# Recognition of FliW by a Designed Minibinder

The target was FliW, a flagellar assembly factor from Bacillales, and the binder was a 63-residue miniprotein with three helices.

Target sequence: MNIQTKFHGEVSLKGATRYTFPQGIPGFEEETEWTILPINDNNVFQVFQSTNTPDVAFVVANPYTLTENYELVIDEATQEALDITSEEDVFVLTVITVKEPFNESTMNLQAPLIFNVESKKGKQMITNDESYSTREPIERTKEEN

Starting binder sequence: SIRIRKPTKAEIEQFGPPQDPLKALRAMVDYFREIFRELGLNLDDKEVVEKINELFLNEKAQQ

Structure prediction before any mutation:
Amino acid sequence: MNIQTKFHGEVSLKGATRYTFPQGIPGFEEETEWTILPINDNNVFQVFQSTNTPDVAFVVANPYTLTENYELVIDEATQEALDITSEEDVFVLTVITVKEPFNESTMNLQAPLIFNVESKKGKQMITNDESYSTREPIERTKEEN
Amino acid sequence: SIRIRKPTKAEIEQFGPPQDPLKALRAMVDYFREIFRELGLNLDDKEVVEKINELFLNEKAQQ
């Protein structure tokens, strides 16, 4: 199956994992079919791409590769929606806003994208933890030593 | 409830070990700059970032 994308052009999904978001994501509720595409030869930043709509795509990254001490509680509704049976099958992506200067770039830690690699399902979960922001700086202010 | 404080098995397989985020941003922006240069555009960092934000919906989705 080939799809059309704004940045990557025509992409073959043979060998690529497709994820179903049964509820879409907030603001894009009709976008239920997605894939994750590479940008360059490393895996820090990737593209969360609608397979149905070429213009709908987001730069994303895994928060645990970017920041320390991120703690996520996956609620029971999300566990049921994604058929999660083992936490080791879960991975998390956050939407990244790139800025110049780069240290002003942000990640949305309040609304992570939750994926289950076994069921091939995902959801954007809105956390109730008020300590996290939709525009959390990628270069965090660390506790000073 | 499921509580995730550390990379899961799936995350390690997908993303590998933690990396310096500013170095990774530099690498990504340089990659896009080279793509745009091959299209005839000589862009500085700010202009590349603007082009990235035109290609993707990230700022709109955060609002």
């Amino acid at each position: 199956m080939n799809i059309q994308t704004k940045f990557h052009g025509e992409v073959s999904l043979k060998g690529a994992t497709r994820y179903t978001f049964p509820q879409g994501i907030p603001g894009f509720e009709e976008e239920t079919e997605w894939t994750i595409l590479p940008i360059n030869d490393n895996n820090v930043f990737q593209v969360f791409q609608s397979t149905n709509t070429p213009d709908v795509a987001f730069v994303v990254a895994n928060p645990y590769t970017l920041t320390e001490n991120y703690e996520l509680v996956i609620d029971e509704a999300t566990q049921e929606a994604l058929d999660i049976t083992s936490e080791e099958d879960v991975f998390v992506l956050t939407v990244i806003t790139v800025k110049e200067p780069f240290n002003e770039s942000t990640m949305n830690l309040q609304a992570p994208l939750i994926f289950n690699v076994e069921s091939k399902k995902g959801k954007q979960m809105i956390t109730n933890d008020e300590s996290y922001s939709t525009r959390e700086p990628i270069e965090r202010t660390k506790e000073e030593n | 409830s499921i509580r995730i404080r550390k990379p899961t098995k799936a995350e390690i397989e997908q993303f590998g070990p933690p990396q310096d985020p500013l170095k990774a941003l530099r690498a990504m922006v340089d990659y896009f700059r080279e793509i745009f240069r091959e299209l005839g555009l000589n862009l500085d960092d700010k202009e590349v970032v603007e082009k990235i934000n035109e290609l993707f919906l990230n700022e709109k989705a955060q609002q």

The site on FliW extended across strands, loops and short helices, mixing nonpolar residues such as Phe7, Phe45, Phe58, Phe91 and Phe102 with acidic ones such as Glu71, Glu88 and Glu100.

All structures and outcomes were computed rather than measured, each effect coming from a comparison of predicted interfaces. Each mutant was made from and compared with the current lead, initially the starting binder, and only improvements were carried forward.

## 1. Leu25 to Trp

Introducing Leu25 to Trp into the binder's second helix raised its predicted affinity. Leucine had rested against target Phe45, Val98 and Phe102. Tryptophan kept both phenylalanines, exchanged Val98 for Glu100 and hydrogen-bonded to the backbone of target Lys99. A ring bearing a hydrogen-bond donor apparently suited this partly aromatic, partly polar surface. The mutant became the current lead.

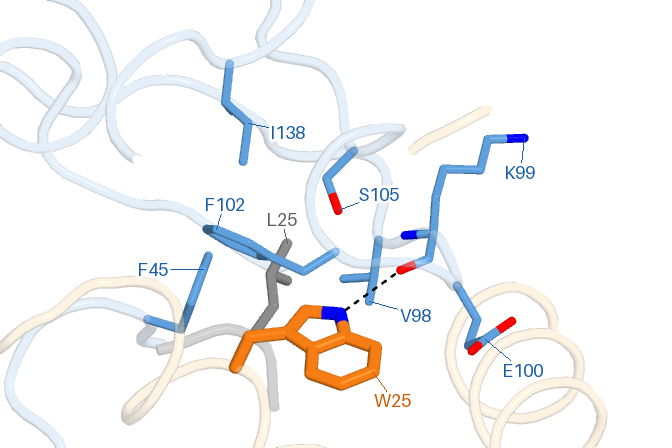
Leu25 to Trp, with the old side chain gray, the new one orange, and target residues including Phe45, Lys99 and Phe102 blue. Throughout, dashed lines are the polar contacts of just the one model drawn; the text follows the consensus of the predictions, so the two can differ.

## 2. Leu55 to Ala

The predicted outcome of Leu55 to Ala was no real change in binding, so leucine stayed. From the third helix, alanine still reached target Lys6 and Phe7, and its backbone hydrogen-bonded to Lys6. Leucine's extra bulk seemed dispensable.

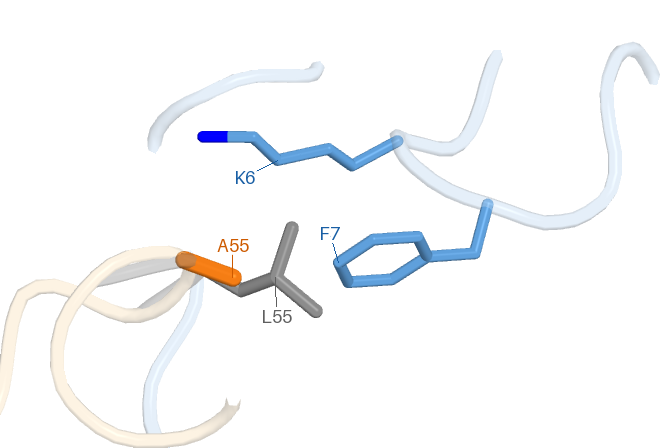
Leu55 to Ala, with target Lys6 and Phe7.

## 3. Phe15 to Ala and Val49 to Met

With Phe15 to Ala and Val49 to Met, the binder was expected to bind less tightly. Removing the first-helix ring gave up target Ile36, Gln46, Phe91 and Leu93, leaving only Asn43. Methionine, in the third helix, kept valine's partners, so the lost, largely hydrophobic packing was the likelier cause.

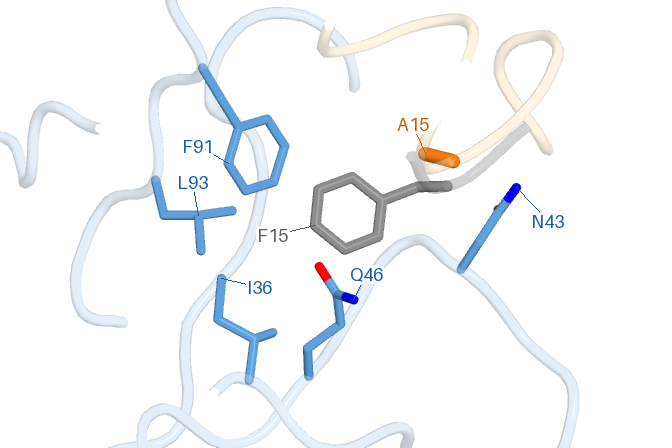
Phe15 to Ala, with target Ile36, Gln46, Phe91 and Leu93.

## 4. Ala24 to Tyr and Leu55 to Val

The modelled complex bearing Ala24 to Tyr and Leu55 to Val was likely looser than that of the current lead. Both positions kept their partners, but binder Pro17, Pro18 and Gln19 each lost a contact. Fitting a large second-helix ring against target Asn42, Val44 and Phe45 may have displaced that binder loop.

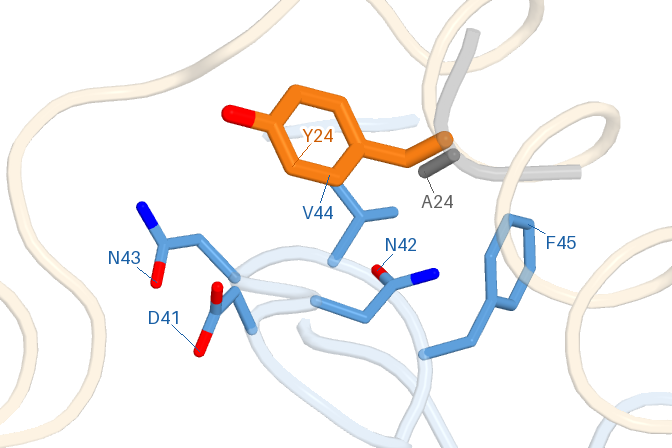
Ala24 to Tyr, with target Asn42, Val44 and Phe45.

## 5. Glu59 to Asp and Lys60 to Pro

Swapping Glu59 to Asp and Lys60 to Pro left the design a stronger predicted binder. Both tail positions had been almost idle. The shorter aspartate met target Val95 and hydrogen-bonded to Asn108 and Gln124, while proline settled against target Pro26, Gly27, Phe28 and Phe58.

Carboxylates pair well with amides, and proline offers aromatic neighbors a rigid, nonpolar ring. These gains apparently outweighed contacts lost by binder Asn58, although neither mutation was tested alone. Both were carried forward.

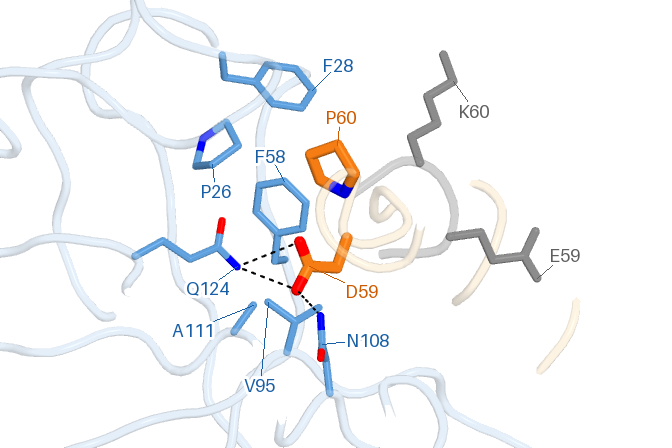
Glu59 to Asp and Lys60 to Pro, the old binder overlaid on the new pose, with target Phe28, Phe58, Asn108 and Gln124.

## 6. Pro7 to Leu, Val49 to Ser and Asp59 to Met

Pro7 to Leu, Val49 to Ser and Asp59 to Met made predicted binding weaker. Methionine forfeited the hydrogen bonds to target Asn108 and Gln124, and serine no longer reached target Glu100. Leucine, in the opening loop, added target Asn62 and Thr65, seemingly too little compensation.

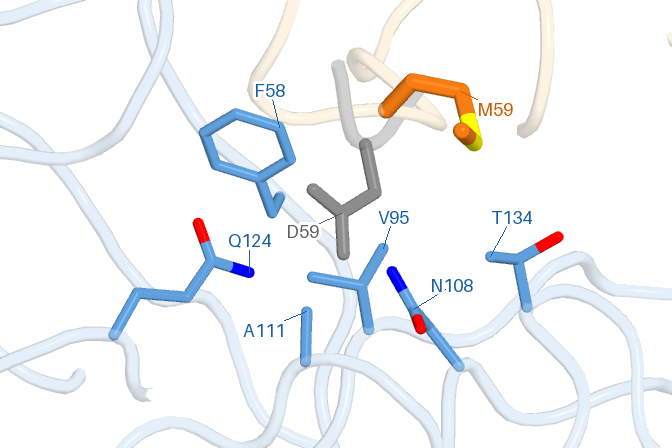
Asp59 to Met, with target Val95, Asn108 and Gln124.

## 7. Pro21 to Thr and Asn58 to Ser

Introducing Pro21 to Thr and Asn58 to Ser lowered the computed affinity. Threonine kept target Leu66 and Phe102 and added Ile138, while binder position 58 only grazed FliW before and after. These contacts did not explain the loss; proline may have steadied the start of the second helix.

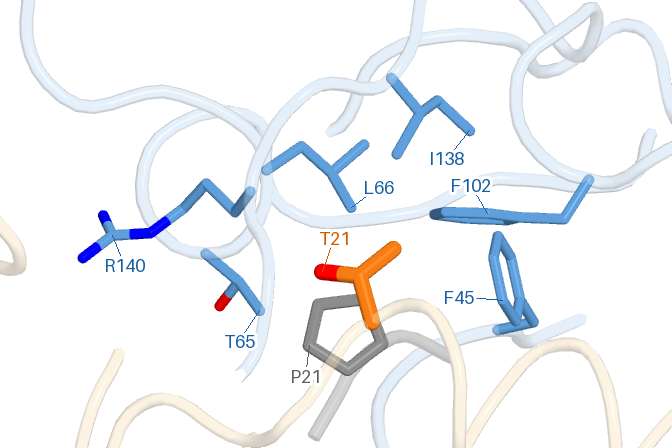
Pro21 to Thr, with target Leu66, Phe102 and Ile138.

## 8. Gln19 to Glu

The outcome of Gln19 to Glu was essentially unchanged predicted binding, and glutamine stayed. This loop residue let go of target Asp41 and Asn42 but kept its hydrogen bonds with Asn43, suggesting that those mattered more.

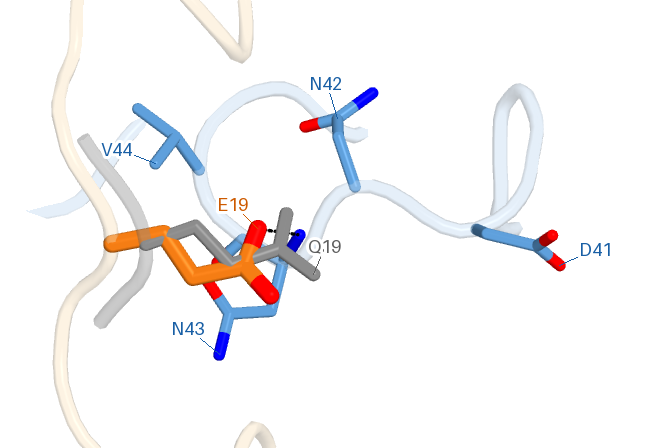
Gln19 to Glu, with target Asp41, Asn42 and Asn43.

## 9. Ile2 to Phe, Arg3 to Gln and Val49 to Ala

With Ile2 to Phe, Arg3 to Gln and Val49 to Ala, the binder was expected to hold FliW less tightly. In the opening loop, phenylalanine added target Ile84, but neutral glutamine lost the salt bridge to target Glu71. Alanine fell short of target Glu100, and binder Asp59 lost its bond to target Gln124. Any of these losses could have contributed.

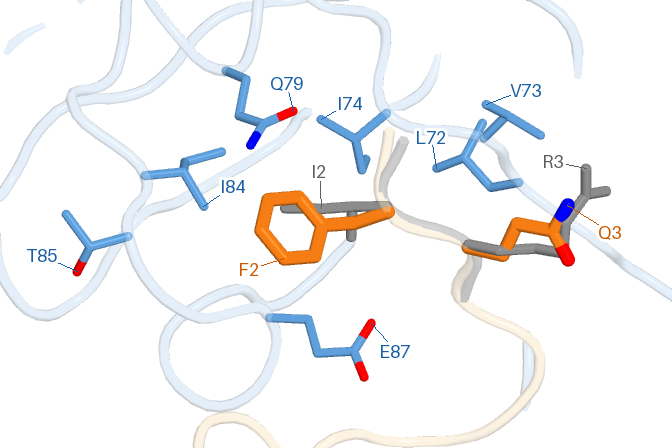
Ile2 to Phe and Arg3 to Gln, with target Val73, Ile74 and Ile84.

## 10. Glu11 to Tyr, Trp25 to Tyr and Ala27 to Ser

The modelled complex bearing Glu11 to Tyr, Trp25 to Tyr and Ala27 to Ser was likely tighter than that of the current lead. In the first helix, binder Tyr11 stayed against target Asn62 and Phe91, trading a hydrogen bond to Asn62 for one to the Asn43 backbone. Binder Tyr25 preserved tryptophan's aromatic contacts and bond to target Lys99, regained Val98 and hydrogen-bonded to Glu100. Binder Ser27 added a side-chain bond to target Asn40.

Each new hydroxyl thus found a partner, and binder Lys9 also formed a salt bridge with target Glu88. Credit could not be divided, and all three mutations were carried forward.

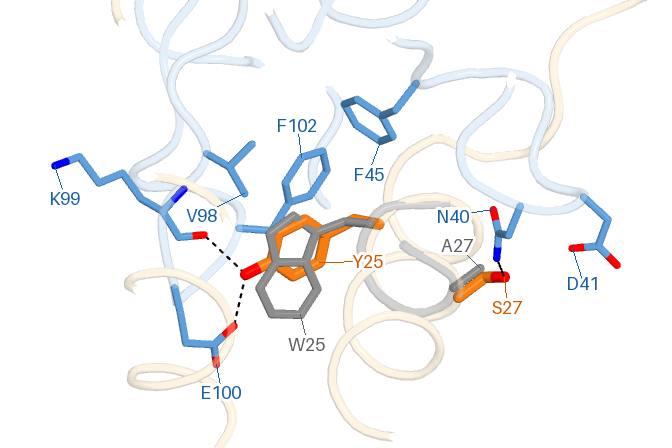
Trp25 to Tyr and Ala27 to Ser, with target Asn40, Phe45, Glu100 and Phe102.

## 11. Ile2 to Val

Swapping Ile2 to Val left an equally good predicted binder, so isoleucine stayed. Valine lost target Ile84 but kept the backbone pairing with target Ile74, which perhaps counted for more than side-chain reach.

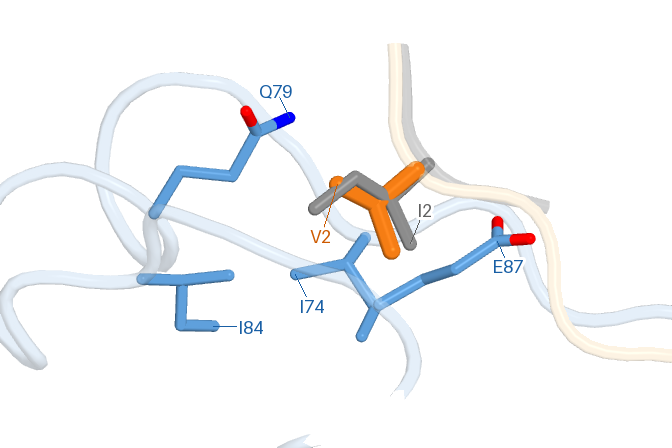
Ile2 to Val, with target Ile74, Gln79, Ile84 and Glu87.

## 12. Tyr25 to Glu and Leu57 to Lys

Tyr25 to Glu and Leu57 to Lys made computed binding far weaker. Glutamate abandoned target Phe45, Val98, Lys99 and Glu100, touching only Phe102 and Asn103. Replacing a ring with an acid near Glu100 was probably costly. In the tail, lysine kept leucine's contacts but brought a charge to nonpolar target Phe28, Val56 and Phe58.

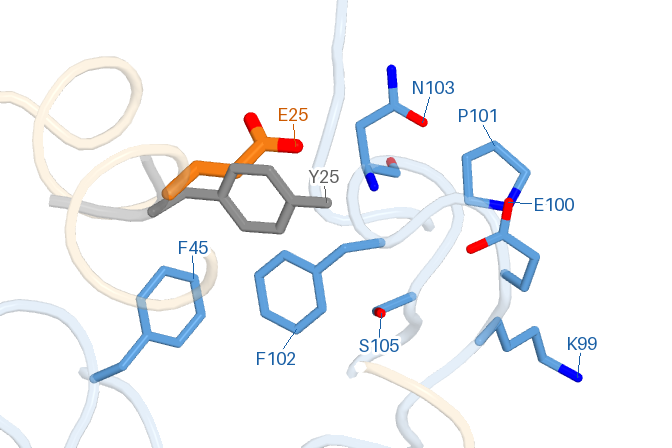
Tyr25 to Glu, with target Phe45, Glu100, Phe102 and Asn103.

## 13. Phe15 to Pro, Phe32 to Trp and Asp45 to Lys

Introducing Phe15 to Pro, Phe32 to Trp and Asp45 to Lys greatly lowered predicted affinity. Proline lost target Ile36, Gln46 and Phe91 and may have distorted the first helix. Tryptophan, in the second, lost target Phe7. Lysine, in the third, removed a like-charge pairing with target Glu100 but scarcely reached that residue.

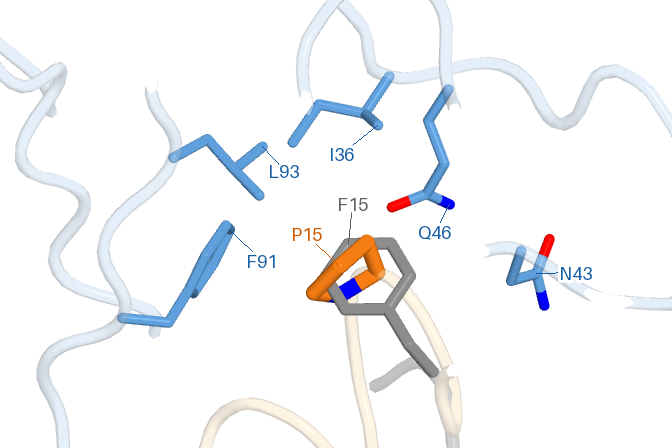
Phe15 to Pro, with target Ile36, Gln46 and Phe91.

## 14. Gly16 to Thr, Pro18 to Gln and Arg26 to His

The outcome of Gly16 to Thr, Pro18 to Gln and Arg26 to His was a loss of predicted binding strength. Threonine, like glycine, only brushed target Asn43, glutamine loosened proline's contact with target Thr65, and histidine gave up the salt bridge to target Glu100. Replacing glycine and proline may also have reshaped the loop joining the binder's first two helices.

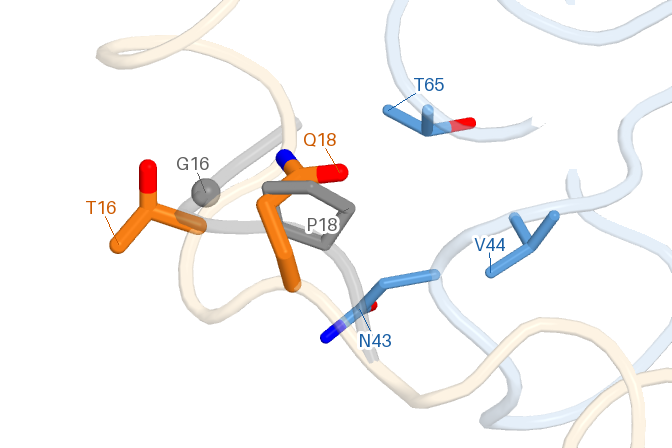
Pro18 to Gln and Gly16 to Thr, with target Asn43, Val44 and Thr65.

## 15. Phe15 to Asn, Pro18 to Thr and Pro21 to His

With Phe15 to Asn, Pro18 to Thr and Pro21 to His, the binder was expected to bind far less tightly. Both proline replacements kept their partners, but asparagine retained only a backbone bond to target Asn43. The missing ring was again a plausible cause, perhaps compounded by lost rigidity.

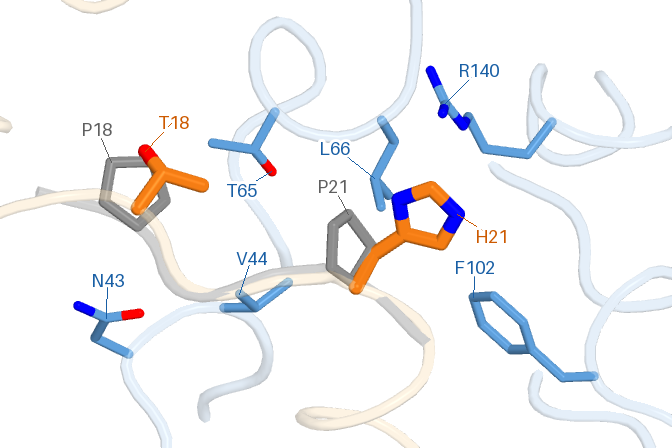
Pro21 to His and Pro18 to Thr, with target Thr65, Leu66 and Phe102.

## 16. Lys23 to Ile, Tyr25 to Arg and Leu55 to Val

The complex bearing Lys23 to Ile, Tyr25 to Arg and Leu55 to Val was predicted to be looser. Binder position 23 made no lasting contact either way, and valine kept target Phe7 while adding Lys6. Arginine held target Phe102 and bonded to Asn103 but lost tyrosine's other partners. Since mutants with either charge here fell behind, ring packing seemed more important than charge.

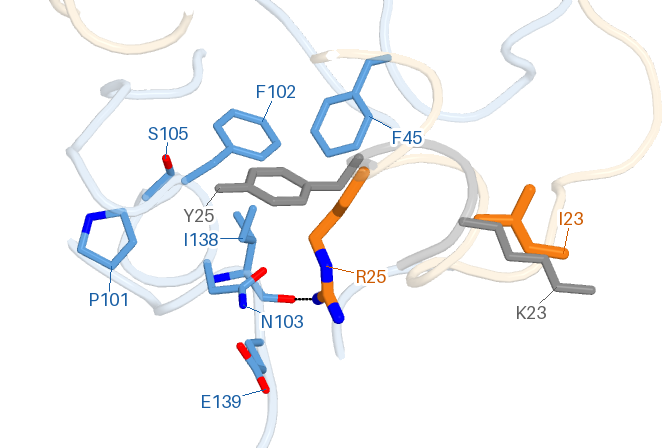
Tyr25 to Arg and Lys23 to Ile, with target Phe45, Phe102 and Asn103.

## 17. Ala24 to Thr and Asn53 to Thr

Swapping Ala24 to Thr and Asn53 to Thr left a weaker predicted binder. Binder Thr24 lost target Phe45, while binder Thr53 traded a hydrogen bond to the target Val98 backbone for packing against Val98 and Lys99. Branched threonine may also have sat poorly in both helices.

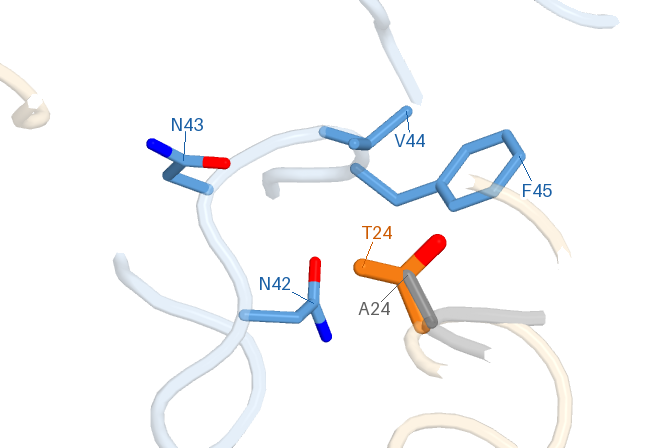
Ala24 to Thr, with target Asn42, Val44 and Phe45.

## What FliW wanted from a binder

The best design was mutant 10, predicted to bind far better than the starting binder. It carried Glu11 to Tyr, Leu25 to Tyr (by way of Trp), Ala27 to Ser, Glu59 to Asp and Lys60 to Pro.

Final binder sequence: SIRIRKPTKAYIEQFGPPQDPLKAYRSMVDYFREIFRELGLNLDDKEVVEKINELFLNDPAQQ

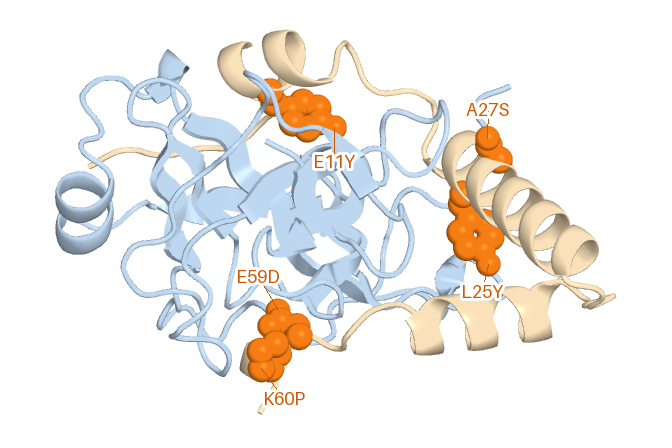
The final complex, with FliW pale blue, the binder pale orange, and side chains differing from the start as orange spheres.

The predictions favored a hydrogen-bonding aromatic residue at binder position 25, against target Phe45 and Phe102; this was the only position where a lone mutation brought a gain. Combined mutants supported phenylalanine at 15 against target Ile36 and Phe91, hydroxyl groups at 11 and 27, a short acid at 59 facing target Asn108 and Gln124, and proline at 60 beside target Phe28 and Phe58. Binder Ile2, Gln19 and Leu55 tolerated Val, Glu and Ala, respectively.

The predictions disfavored mutants that removed the binder's ring at 15, placed a charge at 25, enlarged Ala24, replaced Pro18, Pro21 or Val49, or broke the salt bridges of Arg3 and Arg26. Each of those changes came with others, so their individual costs remained uncertain.